# Mutating a minibinder against a putative reeler protein from Phlebotominae

The target was a putative reeler protein from Phlebotominae.

Target sequence: MFKLLFVLGLCIVQIFAENPKFNCDFNSVHGVPSQPADTLPYNLKVSGYTYNPGTTITVTIDGDTFRGFYIRAFDETTKEPLGTWNGSTSVRAMDRCFAAMQNDREDKESVELKWSSPLEGNGKVYFKALVMKDYSTYWSDLILKEN

Starting binder: MLEFLFKLFMKQVDGDDFSKVEKIFKDIMNLFIDIFIDINFPDEDPEEREKLKKELKEKADLIIEQLYMKYLMQN

Computed backbone of the complex, before any changes:
Amino acid sequence: MFKLLFVLGLCIVQIFAENPKFNCDFNSVHGVPSQPADTLPYNLKVSGYTYNPGTTITVTIDGDTFRGFYIRAFDETTKEPLGTWNGSTSVRAMDRCFAAMQNDREDKESVELKWSSPLEGNGKVYFKALVMKDYSTYWSDLILKEN
Amino acid sequence: MLEFLFKLFMKQVDGDDFSKVEKIFKDIMNLFIDIFIDINFPDEDPEEREKLKKELKEKADLIIEQLYMKYLMQN
Repeated sequence: MFKLLFVLGLCIVQIFAENPKFNCDFNSVHGVPSQPADTLPYNLKVSGYTYNPGTTITVTIDGDTFRGFYIRAFDETTKEPLGTWNGSTSVRAMDRCFAAMQNDREDKESVELKWSSPLEGNGKVYFKALVMKDYSTYWSDLILKEN
Repeated sequence: MLEFLFKLFMKQVDGDDFSKVEKIFKDIMNLFIDIFIDINFPDEDPEEREKLKKELKEKADLIIEQLYMKYLMQN
């Protein structure tokens, strides 16, 4: 009892002293280089790149087994992240980062991700993705955009 | 320190409940922040106490979310 309260008190003091910023860029998280782009075993398909209010875009990842992914949508003109992702038991929507990632640690052979446009505006989007086969094997900076 | 508690808490997790685990851990930490401020700053202006609670809860939530993301990406 007292040891737990003491540790929790130290945690609160630590939180008080910090100025945390949430890092939405995972390119350097693993401390291991990403795999060469020409070795990518996955197919990443996008249903479209144009959005209006109410647009839903589907992104599919398949072709081989993977444990993780991280994907964000960006407006082609402003280069700012936008939109929302549908969450599920297997997909975590990260609204803070305008991103979707896995919500489990299991091997997957396919995932279907749904992106929803902002309530207002129109334009074109591109996607930046990362796919992780395992802890040390991942492909980052996968750009999905209209030709 | 918070990372250490987070890792201990995650050892209690059964597979498919990862999103519930994050919420539970956040709720526990937010509760202790309330208690900590109430106990240690009882004479402060109530408005300033609530502002401090809110700031600490926001900081804690950010740290926990980052730890959870790192945990999921380690697989």

All structures and binding effects described here came from computation, not experiment.

## D16Q and F36Y

The binder's D16 had no lasting contact with the target, while its F36 rested against target I12. Applied to the starting design, the first incumbent, these mutations were predicted to be neutral for binding and were not kept. Q16 also found no partner, and Y36 still met I12, presumably because tyrosine preserved the aromatic ring.

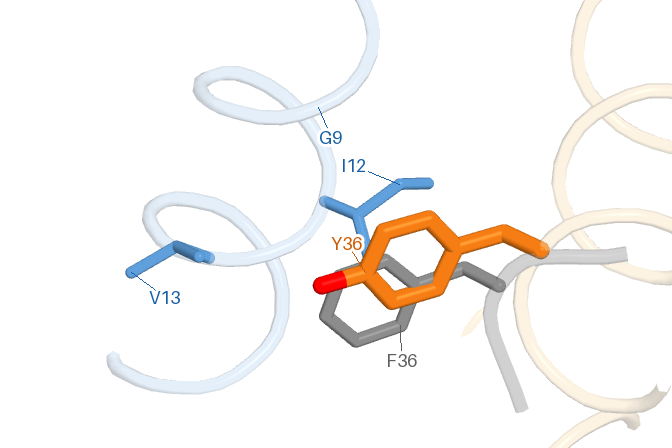
F36Y near target G9, I12 and V13, with the old side chain in gray, the new one in orange and target residues in blue. In every panel, a dashed line is a polar contact in that particular model; the description keeps to bonds found in a majority of the models.

## L5R, L52T and E65Q

Binder L5 lay against target V7 and C11, L52 against F16, and E65 against F22 while forming a salt bridge with R96. Introducing these mutations gave a predicted decline in binding. The design could not be placed reliably on the target, so its contacts were unknown. A charge among nonpolar residues, reduced cover for F16 or a lost ion pair could each have contributed.

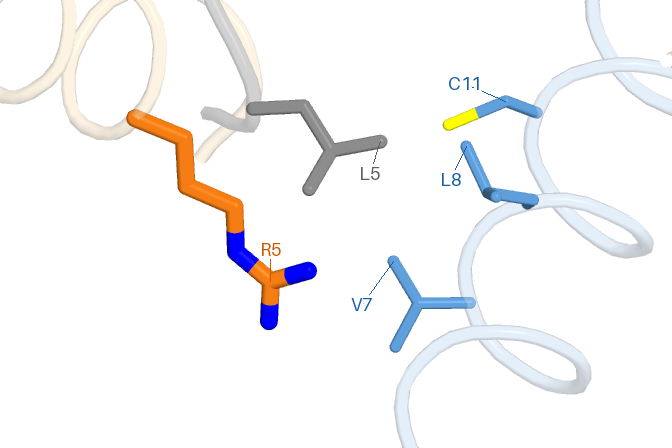
L5R laid onto the earlier design's pose, near target V7, L8 and C11.

## L2D, S19Q and E65Y

Binder L2 touched target I15 and shared a backbone hydrogen bond with Q14, S19 grazed N103, and E65 paired with R96. With these mutations, the modelled binder appeared to bind less tightly. Again, no trustworthy arrangement emerged. Aspartate is a poor partner for isoleucine and tyrosine cannot replace a salt bridge, but neither explanation was tested alone.

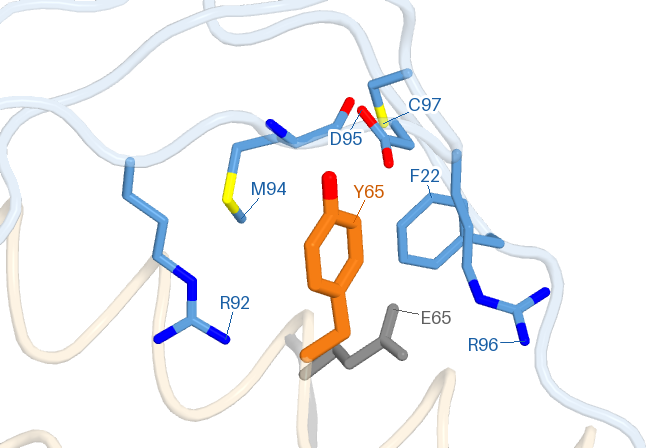
E65Y near target F22, R92, M94 and R96.

## M1R, L2I and I63M

Binder M1 covered target V7, L10 and C11, L2 met Q14 and I15, and I63 touched P20. These mutations were predicted to leave binding about the same, so the incumbent stayed. R1 only brushed C11 and Q14, but I2 contacted both, and M63 reached Q14 and I15 as well as P20. The gains may have offset the losses.

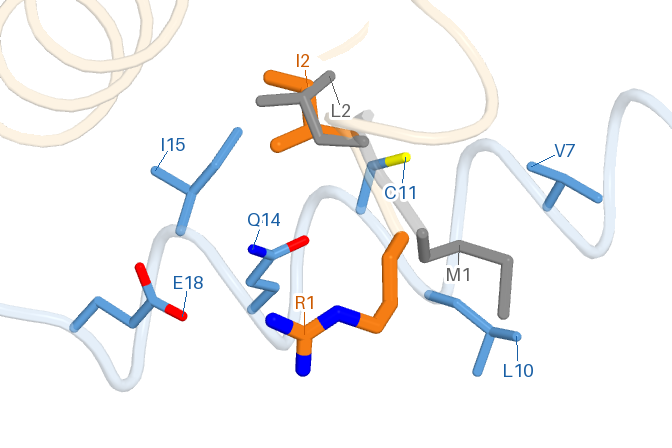
M1R and L2I near target V7, L10, C11, Q14 and I15.

## M29I and L56I

Binder M29 skimmed target L8, C11 and I15, while L56 sat against I15 and F16. Introducing the isoleucines produced no real shift in predicted binding, and they were dropped. I29 made no persistent contact, whereas I56 added I12 to the leucine's partners. These conservative swaps seemed merely to redistribute the hydrophobic packing.

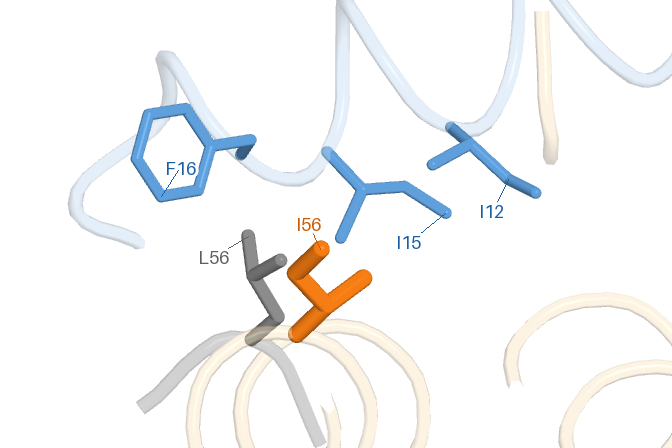
L56I near target I12, I15 and F16.

## I33V and A60V

Binder I33 leaned on target I12, and A60 on I15. With both as valine, the binder appeared in the model to bind about as tightly, leaving the incumbent in place. The shorter V33 scarcely reached I12, while V60 retained I15, suggesting room for a modestly larger side chain there.

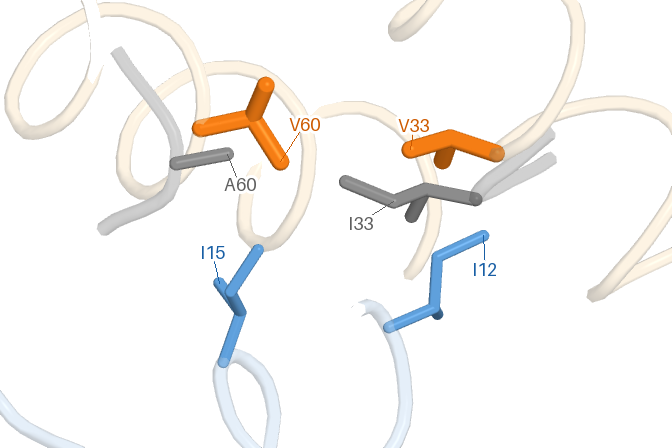
A60V and I33V near target I12 and I15.

## L2K and E22D

Binder L2 adjoined target Q14 and I15, and E22 formed a salt bridge with R92. Applied together, these mutations were predicted to be detrimental to binding. The docking geometry was too uncertain to read. Position 2 had now accepted isoleucine but appeared in weaker designs with either charge, hinting at a nonpolar preference, though the shortened acid at 22 could also have mattered.

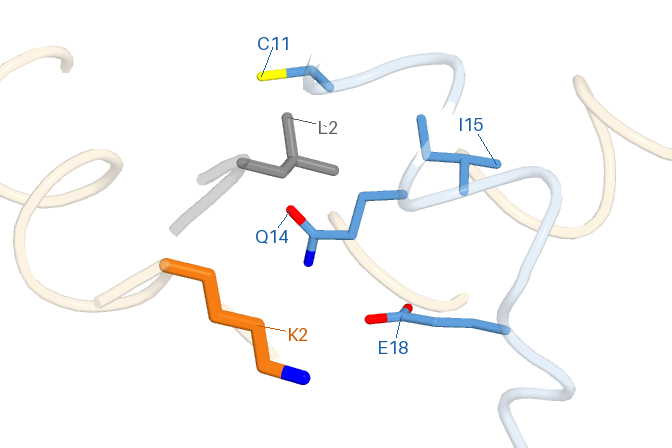
L2K superimposed on the earlier design's pose, near target C11, Q14, I15 and E18.

## I33L and A60V

Binder I33 and A60 contacted target I12 and I15, respectively. Introducing this pair brought essentially no change in computed binding, and neither mutation was kept. Both new residues retained their partners, as might be expected of similar aliphatic side chains. Elsewhere, binder S19 gained a hydrogen bond to target N103, while N75 lost its hold on R105.

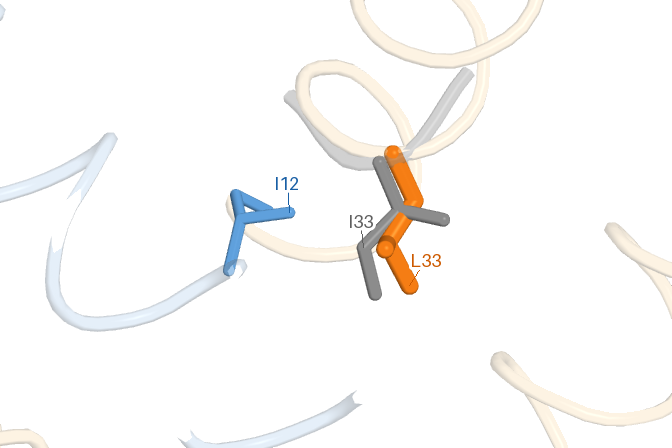
I33L beside target I12.

## F18A, F32A and L56Q

Binder F18 rested against target D104 and R105, F32 against L8, and L56 against I15 and F16. With these mutations, the binder was predicted to bind far more tightly, and this design became the incumbent.

A18 had no stable partner, A32 just grazed I12, and Q56 kept only F16. Meanwhile, binder F36 and I37 picked up target F16, and L2 picked up C11. Removing bulky rings may have let the helices settle better, but the contacts did not clearly explain so large a gain, and no mutation could be credited individually.

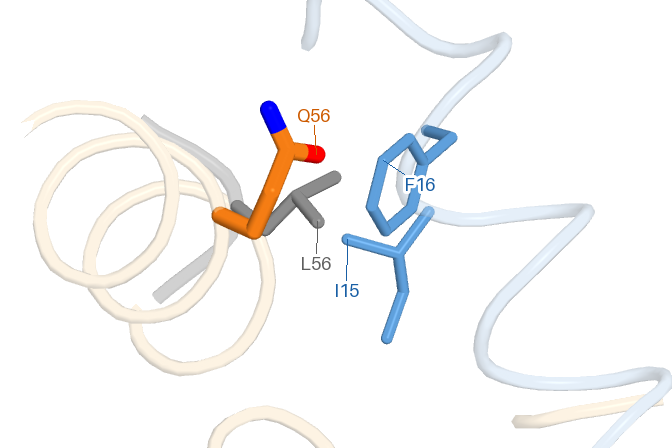
L56Q near target I15 and F16.

## F36Y and L72A

Binder F36 now touched target I12 and F16, while L72 lay against M101 and D104 and shared a backbone hydrogen bond with Q102. These mutations were predicted to be neutral for binding and were not adopted. Y36 kept both partners. A72 lost the packing but retained the hydrogen bond, suggesting that the leucine side chain was dispensable in this context.

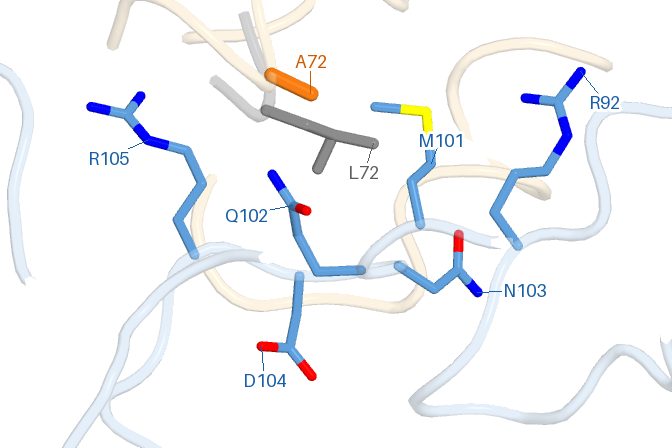
L72A near target M101, Q102 and D104.

## I33L and N75Y

In the incumbent, binder I33 only skimmed target I12 and I15, and the terminal N75 hydrogen-bonded to R105. Introducing these mutations improved predicted binding, and both were carried forward. L33 sat firmly against both isoleucines, and Y75 lay against target H30. Since I33L had been part of a neutral design earlier, the gain could have come from the tyrosine's broad ring or from leucine fitting the altered interface better.

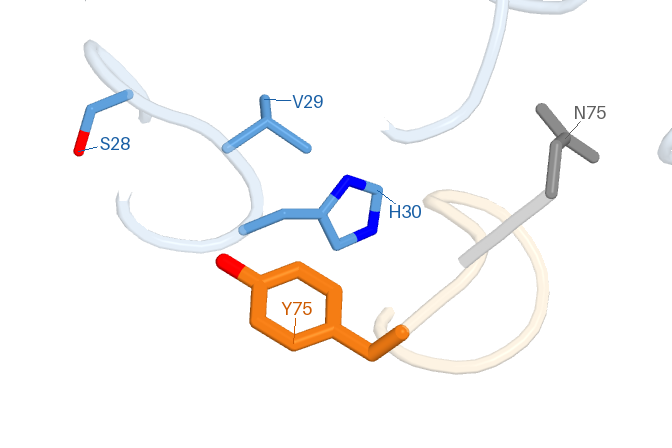
N75Y near target S28, V29 and H30, with the old binder laid onto the new pose.

## L62I and Y68M

Binder L62 contacted target P20, F22 and R96, while Y68 leaned on R92 and hydrogen-bonded to N103. With these mutations, the modelled binder appeared to bind more tightly and became the incumbent. I62 kept P20 and R96, and M68 kept R92. Binder D17 and the backbone of A18 gained hydrogen bonds to N103, so removing the tyrosine may have opened that site to them, although the two mutations were never separated.

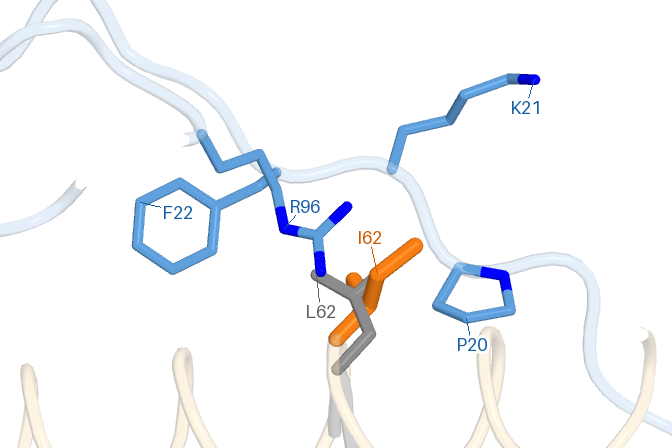
L62I near target P20, F22 and R96.

## L33Y, F36T and Y71D

Binder L33 and F36 together covered target I12, I15 and F16, and Y71 lay along R105 and hydrogen-bonded to it. This combination was predicted to be strongly detrimental to binding. Y33 and T36 shifted toward target V13, both leaving I12, and binder M1 and L2 lost C11. D71 formed a salt bridge with R105, but that apparently could not compensate for disturbed packing along the target's hydrophobic helix.

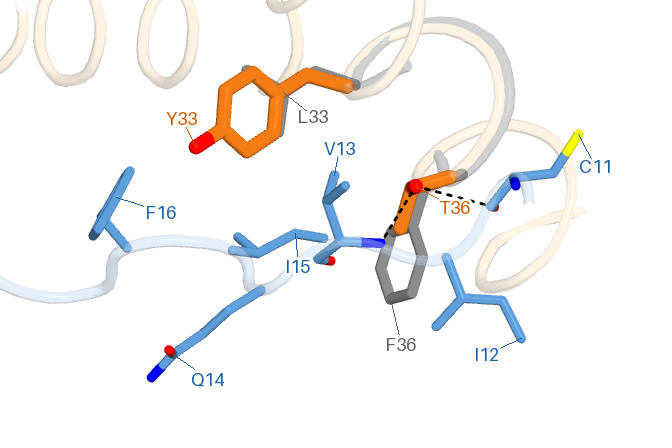
F36T and L33Y near target I12, V13, I15 and F16, with the old binder laid onto the new pose.

## L5F and P46K

Binder L5 touched target V7 and C11, whereas P46 had no regular partner. Introducing these mutations left predicted binding much as it was, and the incumbent stood. F5 additionally reached target L4 and L8, and K46 remained unengaged. Binder L33 lost I15, so the larger ring may have traded packing in one place for packing in another.

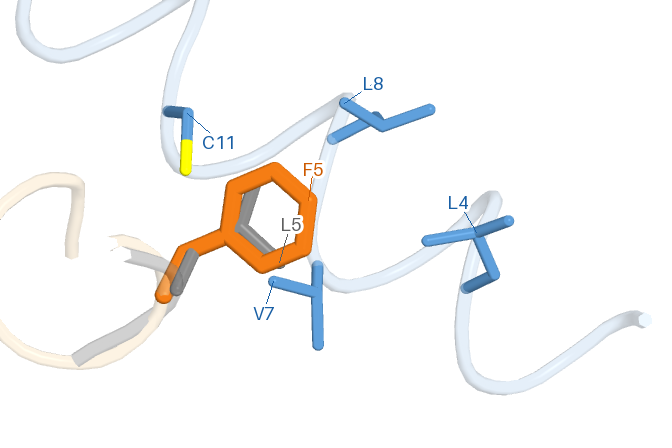
L5F near target L4, V7, L8 and C11.

## A18R, L52F and Y71R

Binder A18 nestled against target N103 with backbone hydrogen bonds, L52 touched F16, and Y71 engaged R105. With these mutations, the binder was predicted to bind less tightly. F52 retained F16, but R18 hardly reached N103, and binder D17 and S19 lost hydrogen bonds to it. R71 also placed a positive charge beside R105. Both crowding near N103 and repulsion were plausible causes.

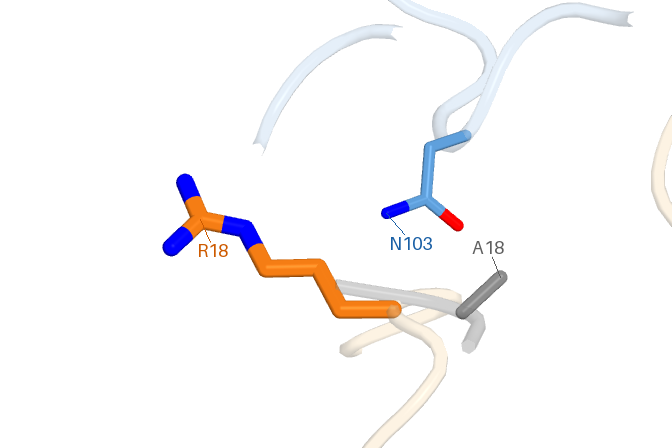
A18R beside target N103.

## K59M and A60W

Binder K59 hydrogen-bonded to the backbone of target I15, F16 and E18, and A60 touched I15. These mutations were predicted to be detrimental to binding. M59 still met I15 and P20 but lacked the amine that had likely capped the end of the target helix. W60 kept I15, while binder L2 lost C11 and I15, suggesting that tryptophan intruded where valine had fitted.

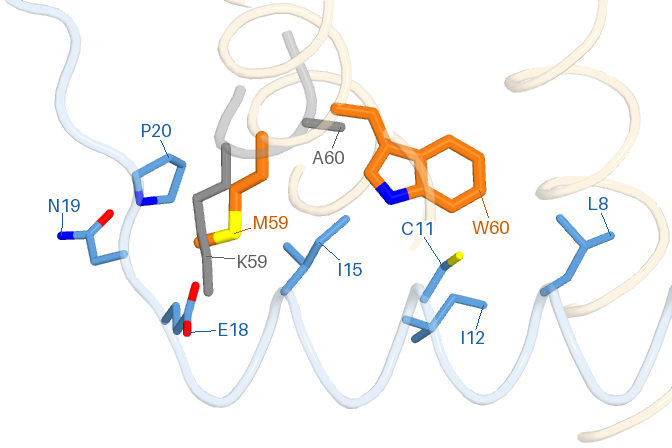
K59M and A60W near target C11, I15, E18 and P20.

## E22D and Q66F

Binder E22 paired with target R92, while Q66 lay against F22 and hydrogen-bonded to the backbone of K21. Introducing these mutations caused a large decline in predicted binding. D22 kept the salt bridge and F66 still touched F22, but the K21 hydrogen bond was gone, as were those from binder D17 and A18 to N103. Phenylalanine cannot donate that bond, and the shorter acid may have pulled its helix out of position, so either could have been responsible.

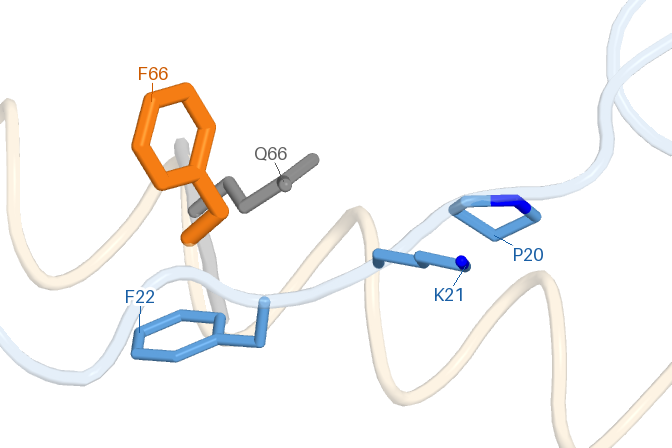
Q66F near target P20, K21 and F22.

## The best design and what the target wants

The best design carried F18A, F32A, I33L, L56Q, L62I, Y68M and N75Y. It was predicted to bind far better than the start, with a confidently modelled interface.

Final binder: MLEFLFKLFMKQVDGDDASKVEKIFKDIMNLALDIFIDINFPDEDPEEREKLKKEQKEKADIIIEQLMMKYLMQY

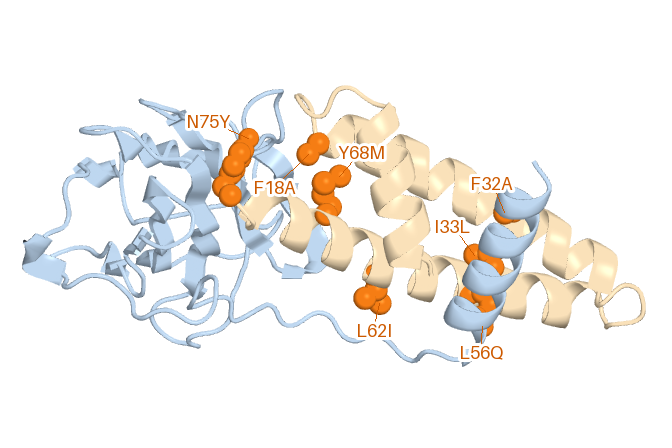
The final complex, with the target in pale blue, the binder in pale orange and side chains differing from the start as orange spheres.

The predictions favored nonpolar cover along the target helix from V7 to F16, supplied by binder L2, L5, L33, L52, a small residue at 60 and an aromatic at 36. Binder I62 and I63 covered target P20, M69 and M73 covered F26 and M101, and Y75 finally lay against R67, R105 and M132. Bigger was not reliably better, since the largest predicted gain came with alanines at 18 and 32 and glutamine at 56.

At polar sites, the predictions favored keeping binder K59 and Q66 as donors to the target backbone, glutamates at 22 and 65 opposite R92 and R96, Y71 beside R105, and room for residues 17 to 19 to reach N103. They argued against charges at binder positions 2, 5 and 71, bulk at 18 and 60, and losing the ring at 36. Because mutations always came in groups, each of these preferences remained an inference.